Mutating a minibinder against a DUF4258 domain-containing protein

The target is a DUF4258 domain-containing protein, possibly a single domain of it, with this sequence: MIENEKEIIFHPYALYKMNKRNISKQEVIKTLKEPHSGMDGQYGRRISQRVYGHHVLRVIFEEYEDHILVITAYPAKAERYLGRM

The starting binder is a helical minibinder of 71 residues: NIVIELQRIKYDLIKKYLKQRDVKKAQKNLDQLISLYPLAMRIGADPELALSYGVMGIATFYEGINEIENQ

The site spans the target's strands and the helices and loops beside them. It offers aromatic rings (Tyr13, Tyr43, Tyr74), nonpolar side chains (Ile47, Ile60, Ile71) and charged groups, most of them positive (Lys17, Arg21, Arg45, Arg58, Lys77, Arg80). The binder meets it mainly with helix 3, helped by helix 2.

Every structure and outcome here is computed, and none is measured in a laboratory. Each round mutates the best design so far, called the parent, and is judged against it. Mutations always refer to the binder.

1. Is E63K with I65M a gain-of-affinity change? No, predicted affinity falls sharply. In the parent, Glu63 on helix 3 forms a salt bridge with target Arg21 and hydrogen-bonds to target Tyr13 and Thr72, while binder Ile65 has no consistent partner. The variant cannot be placed reliably on the target. A lysine facing an arginine is the likely problem, though the mutations are not tested separately.

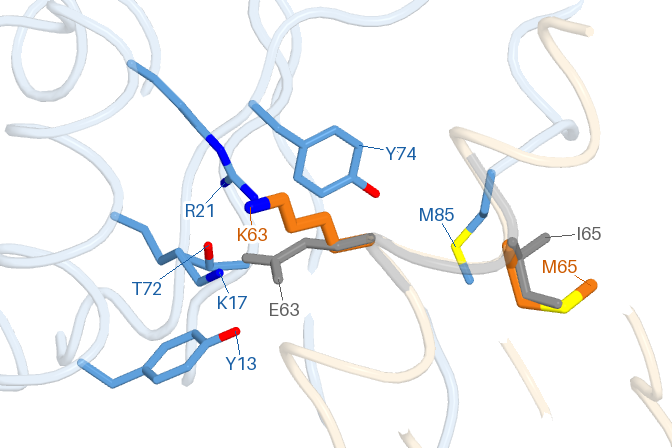
E63K and I65M overlaid on the parent's pose near target Tyr13, Arg21 and Met85, with old side chains gray, new ones orange and target residues blue. In every panel, a dashed line is a polar contact in that particular model; the text goes by what most predictions agree on, which may be fewer bonds.

2. Is the effect of Q27M and E63V on affinity positive, negative, or null? Strongly negative in the prediction, with no dependable binding mode. Methionine is a poor substitute for the amide of Gln27, on binder helix 2, which hydrogen-bonds to target Gln42 and Tyr43. Valine at 63 brings no repelling charge, but it cannot pair with target Arg21 either.

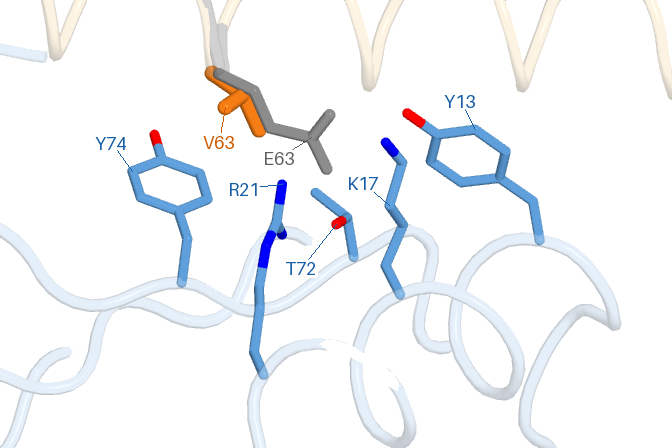
E63V on the parent's pose, beside target Tyr13, Arg21 and Thr72.

3. Would N66F and N70W tighten or loosen the grip on the target? They are predicted to loosen it greatly. Near the end of binder helix 3, Asn66 rests against target Tyr74 and Ala76 and hydrogen-bonds to the backbone of Pro75, while binder Asn70 touches target Lys77. The variant's placement is uncertain. Phenylalanine cannot make that hydrogen bond, and the large rings may crowd the site.

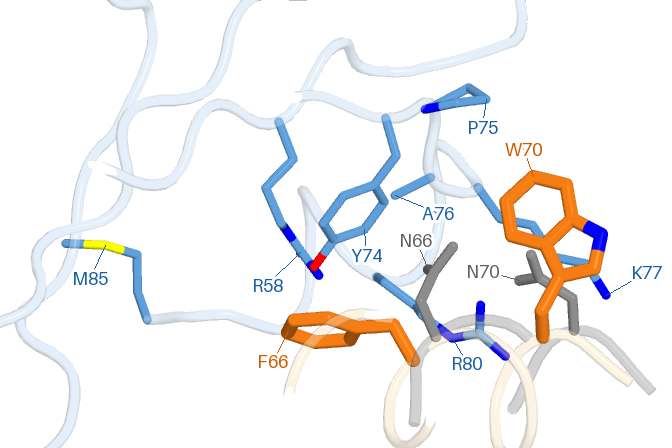
N66F and N70W with target Tyr74, Pro75, Ala76 and Lys77.

4. Do I58E and T60W bring a gain of affinity? No, they reduce modelled affinity. On helix 3, Glu58 gains a salt bridge with target Arg45 but gives up the isoleucine's contact with target Tyr43. Binder Trp60 hydrogen-bonds to target Tyr13, as the threonine does. Binder Glu63, however, loses its hold on Tyr13 and its packing against target Thr72. These losses seem to outweigh the added charge pairing, which also links binder Glu69 to target Arg80.

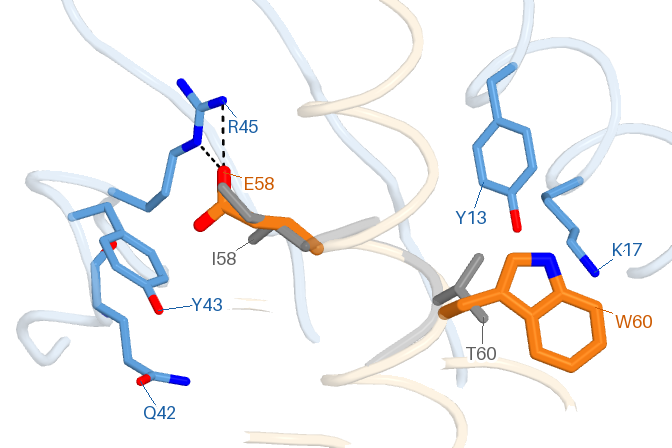
I58E and T60W with target Tyr13, Tyr43 and Arg45.

5. Is the effect of I34M and E63L positive, negative, or null? Negative, with a large drop in computed affinity and no trustworthy arrangement of the complex. The parent's Ile34, on helix 2, lies against target Tyr43, and methionine keeps that position nonpolar. Leucine is the likelier culprit, since it roughly matches glutamate in size but offers nothing to the target's arginine and hydroxyl groups.

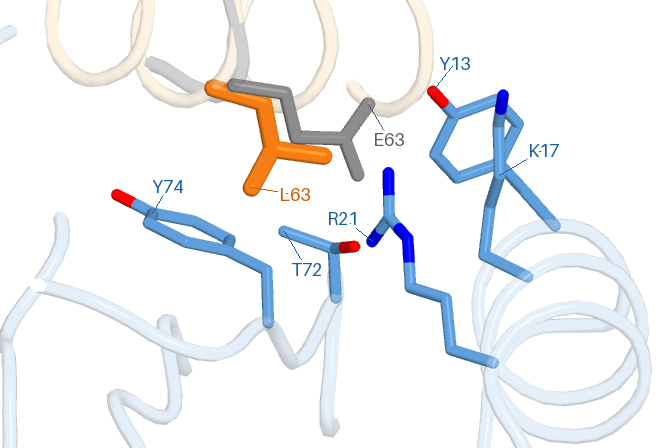
E63L superimposed on the parent's pose, near target Tyr13, Arg21 and Thr72.

6. Would Y62W and E63F tighten or loosen the grip? Loosen it severely, according to the prediction, which settles on no clear pose. Binder Tyr62, on helix 3, nestles against target Ile60, Tyr74 and Met85 and hydrogen-bonds to the backbone of Gln42. Tryptophan may fit that space poorly, but the loss of the neighbouring carboxylate could explain the result alone.

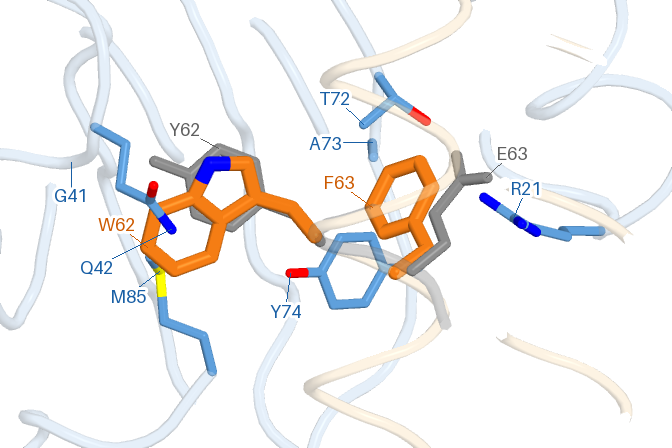
Y62W and E63F on the parent's pose, with target Arg21, Gln42 and Tyr74.

7. Is M56V with E69L a gain-of-affinity change? Yes, predicted affinity improves greatly, and this variant becomes the parent. Both positions lie on helix 3. Binder Val56 leans on target Tyr13 as the methionine does, and position 69 trades a glancing contact with target Arg84 for one with Tyr81. These contacts do not explain so large a gain, and neither mutation can be credited alone.

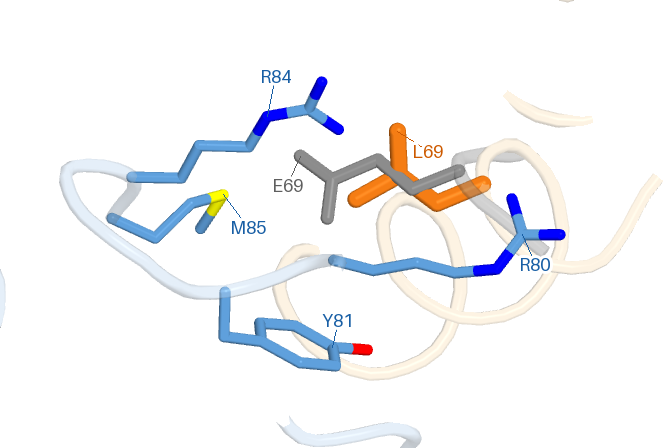
E69L with target Arg80, Tyr81, Arg84 and Met85.

8. Is the effect of D31Y and Y62F on affinity positive, negative, or null? The computed effect is strongly negative, and the binder's position becomes uncertain. In the parent, Asp31 on helix 2 hydrogen-bonds to target Tyr43. Phenylalanine keeps the ring of binder Tyr62 but lacks the hydroxyl that can reach the backbone of target Gln42. Losing either polar link, or adding bulk at 31, could be responsible.

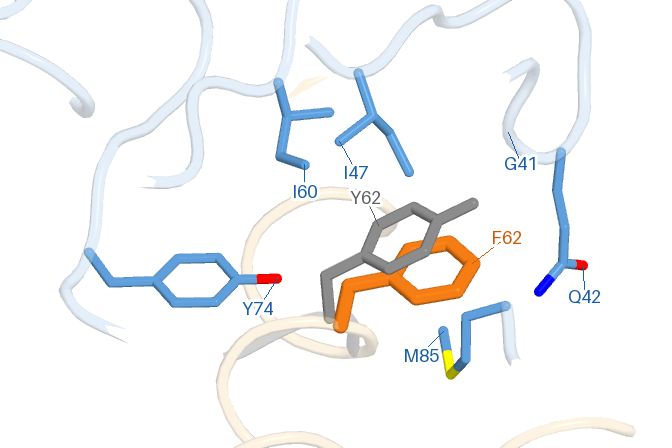
Y62F overlaid on the parent's pose, among target Gln42, Ile47, Ile60 and Tyr74.

9. Would F61V and Y62D tighten or loosen the grip? They are expected to loosen it by a wide margin. Binder Asp62 forms a salt bridge with target Arg58 and hydrogen-bonds to Tyr74, but no longer reaches target Ile47 or Gln42, and both mutated positions lose target Met85. Binder Glu63 also stops packing against target Arg21, and binder Asn66 loses its bond to target Pro75. The new polar contacts apparently cannot replace the aromatic rings.

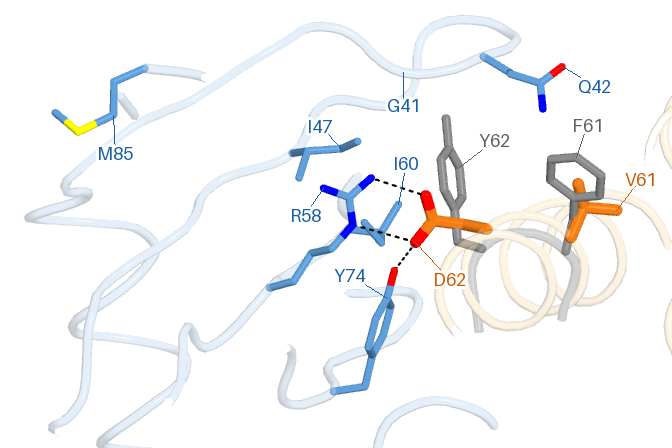
F61V and Y62D with target Ile47, Arg58, Tyr74 and Met85.

10. Do V56A and E63K bring a gain of affinity? No, modelled affinity drops steeply, and no reliable complex emerges. Alanine at 56 offers less surface to target Tyr13. In this parent Glu63 pairs with target Lys17 as well as Arg21, so lysine probably turns attraction into repulsion at a positive patch.

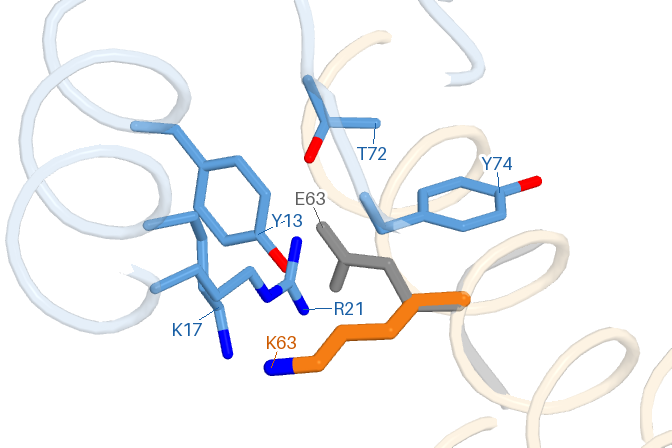
E63K on the parent's pose, near target Lys17 and Arg21.

11. Is the effect of Q27R and Y62F positive, negative, or null? Heavily negative for predicted affinity, with the pose left unresolved. Arginine replaces a glutamine that hydrogen-bonds to target Gln42, and binder position 62 again loses its hydroxyl. The similar result in round 8 suggests that the hydroxyl matters, although both rounds also alter a contact on helix 2.

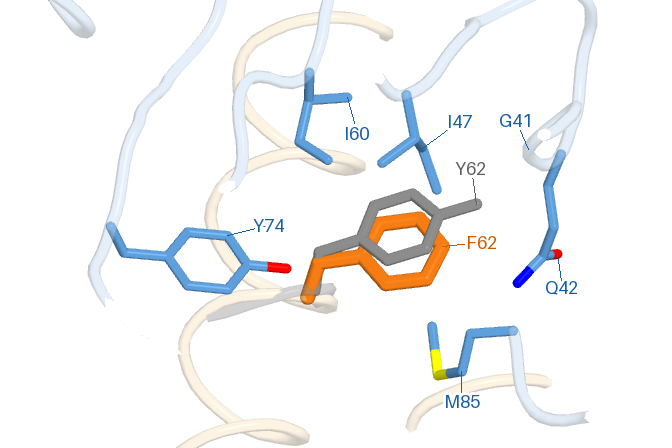
Y62F superimposed on the parent's pose, with target Gly41, Gln42 and Ile60.

12. Would G54K and N70D tighten or loosen the grip? Tighten it, the prediction says, and both mutations pass into the new parent. Binder Gly54 and Asn70, toward opposite ends of helix 3, only graze the target. Now Lys54 forms a salt bridge with target Glu62, and Asp70 with target Arg80. Matching charges at the edges plausibly outweighs what is lost: binder Leu30 and Ile58 leave target Tyr43, and binder Thr60 no longer hydrogen-bonds to target Tyr13.

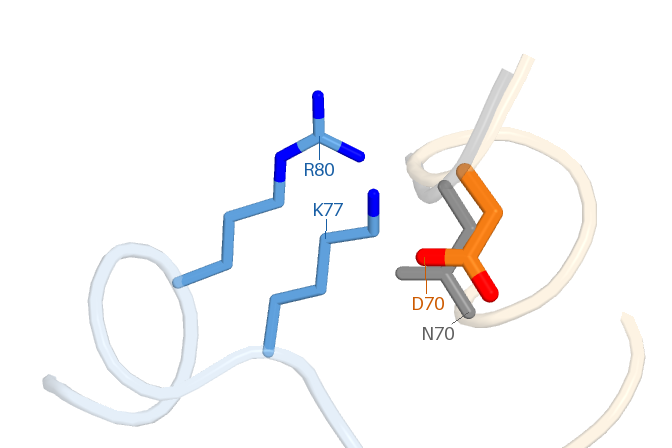
N70D with target Lys77 and Arg80.

13. Is K16I with Y62D a gain-of-affinity change? No, it reduces predicted affinity. Position 16, on binder helix 1, has no lasting target contact in either form. The parent's Tyr62 now hydrogen-bonds to target Arg45 and sits against Ile47, Ile60 and Tyr74. Aspartate bonds to target Arg58 and Tyr74 but gives up Arg45 and Ile47. As in round 9, binder Glu63 and Asn66 lose contacts too.

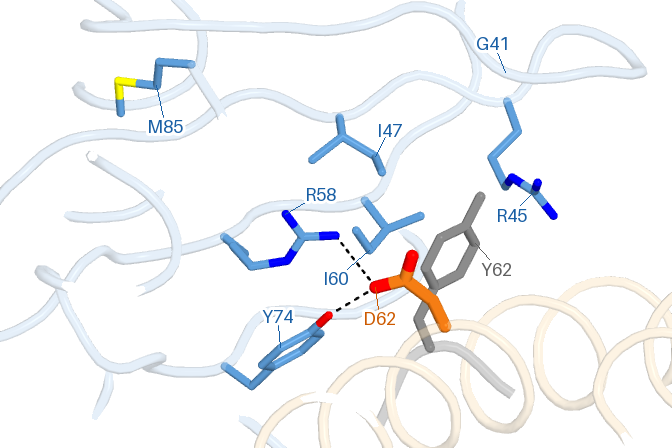
Y62D with target Arg45, Ile47, Arg58 and Tyr74.

14. Is the effect of R8K and Y62D on affinity positive, negative, or null? Negative, as modelled. R8K is a conservative change on helix 1, outside the interface. Binder Asp62 again pairs with target Arg58, while binder Glu63 loses its packing against target Arg21 and binder Asn66 its bond to target Pro75. The same pattern with a different companion mutation points to Y62D.

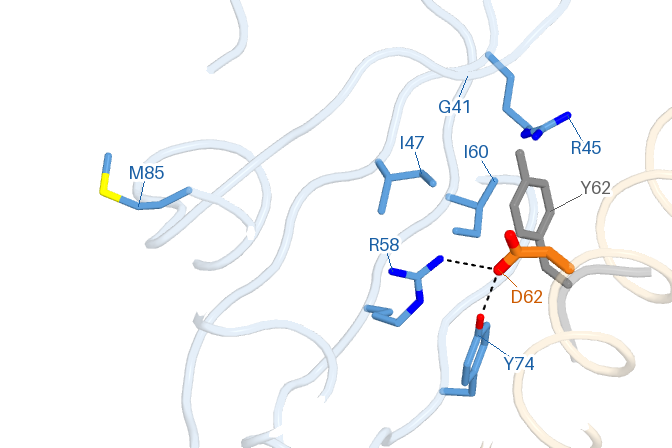
Y62D beside target Arg58, Ile60 and Tyr74.

15. Would M41I and Y62D tighten or loosen the grip? They are predicted to loosen it. Neither side chain at position 41, on helix 2, engages the target steadily. Binder Asp62 touches target Ile60 and bonds through its own backbone to target Tyr74, this time without a salt bridge. Binder Glu63 and Asn66 again lose contacts, suggesting that the tyrosine both fills its own space and helps seat its neighbours.

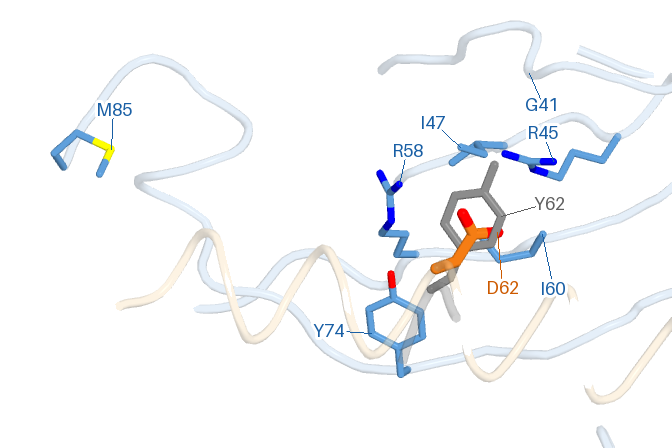
Y62D near target Ile47, Ile60 and Tyr74.

16. Do L49K and E67D bring a gain of affinity? No, computed affinity is about unchanged, and the parent is kept. Both positions are on helix 3, but neither holds a contact with the target before or after. That probably explains why even exchanging a nonpolar side chain for a charged one matters so little.

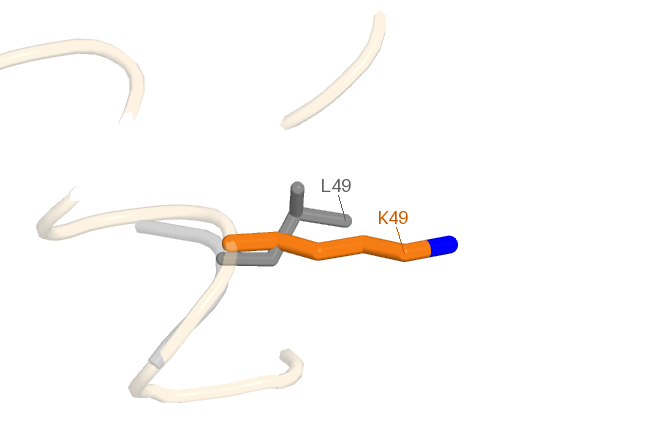
L49K, with no target residue near enough to be drawn.

17. Is the effect of I34L and E63R positive, negative, or null? Strongly negative for expected affinity, with no convincing placement of the binder. Leucine is a mild replacement for the isoleucine beside target Tyr43. Arginine at 63 would bring a positive charge up to target Arg21 and remove the carboxylate that bonds to target Tyr13 and Thr72, making it the more probable cause.

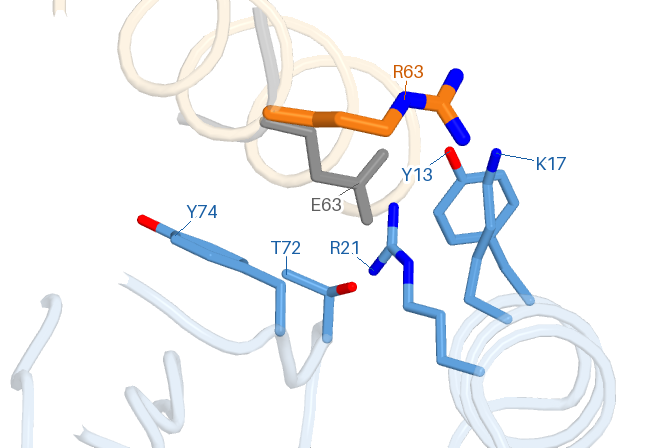
E63R on the parent's pose, with target Tyr13, Lys17, Arg21 and Thr72.

18. Would L69K and D70N tighten or loosen the grip? Neither, likely: predicted binding is about the same, and the parent stays. Its Leu69 rests against target Arg80 and hydrogen-bonds to it through the binder backbone, while its Asp70 supplies a salt bridge. The variant loses these links, with Asn70 just brushing target Lys77. The Arg80 contacts thus appear dispensable, which hints, without proof, that G54K matters more than N70D in round 12.

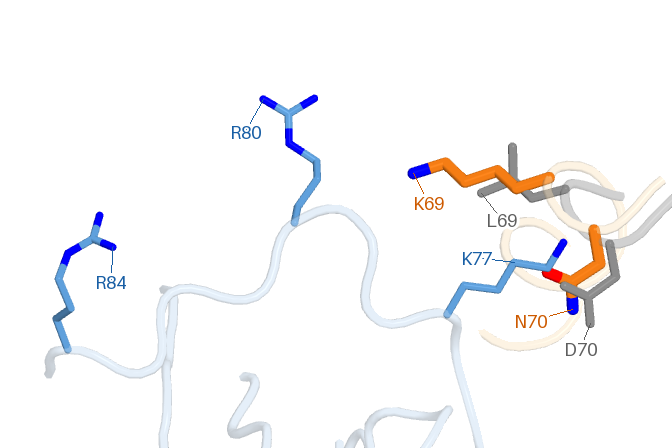
L69K and D70N with target Lys77, Arg80 and Arg84.

The best design overall comes from round 12. It carries G54K, M56V, E69L and N70D, has a confidently modelled interface, and is predicted to bind far better than the start. Its sequence is: NIVIELQRIKYDLIKKYLKQRDVKKAQKNLDQLISLYPLAMRIGADPELALSYKVVGIATFYEGINEILDQ

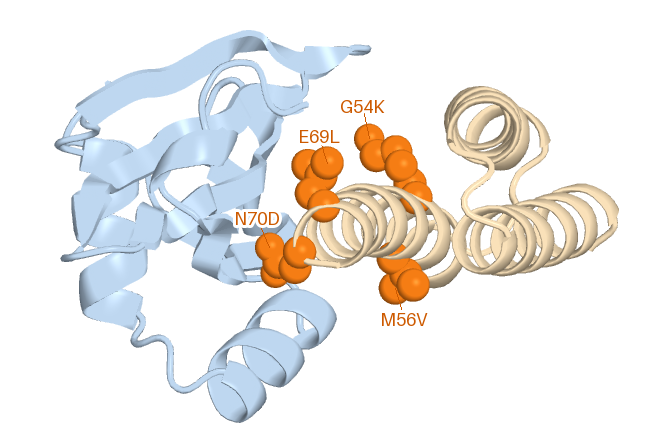
The whole final complex, with the target pale blue, the binder pale orange and the side chains that differ from the start as orange spheres.

The predictions favor a binder that presents one face of helix 3, centred on Tyr62 and Glu63. Position 62 suits tyrosine, with its ring against target Ile47, Ile60 and Tyr74 and its hydroxyl available for hydrogen bonding. Position 63 suits glutamate, which meets target Arg21, Tyr13 and Thr72. Every variant with aspartate, phenylalanine or tryptophan at 62, or a positive or nonpolar residue at 63, fares worse, although each carries another mutation too.

Around that centre, the favored design keeps Asn66 for the backbone of target Pro75, and nonpolar side chains at 55, 56, 58 and 59 for the surface around target Tyr13 and Ile71. On helix 2, its Gln27, Asp31 and Ile34 meet target Gln42 and Tyr43. The predicted gains come from Val56 with Leu69 and from Lys54 with Asp70, though positions 69 and 70 also tolerate lysine and asparagine. The predictions argue against large aromatics at 66 and 70 together, and against adding a salt bridge at the cost of the central contacts.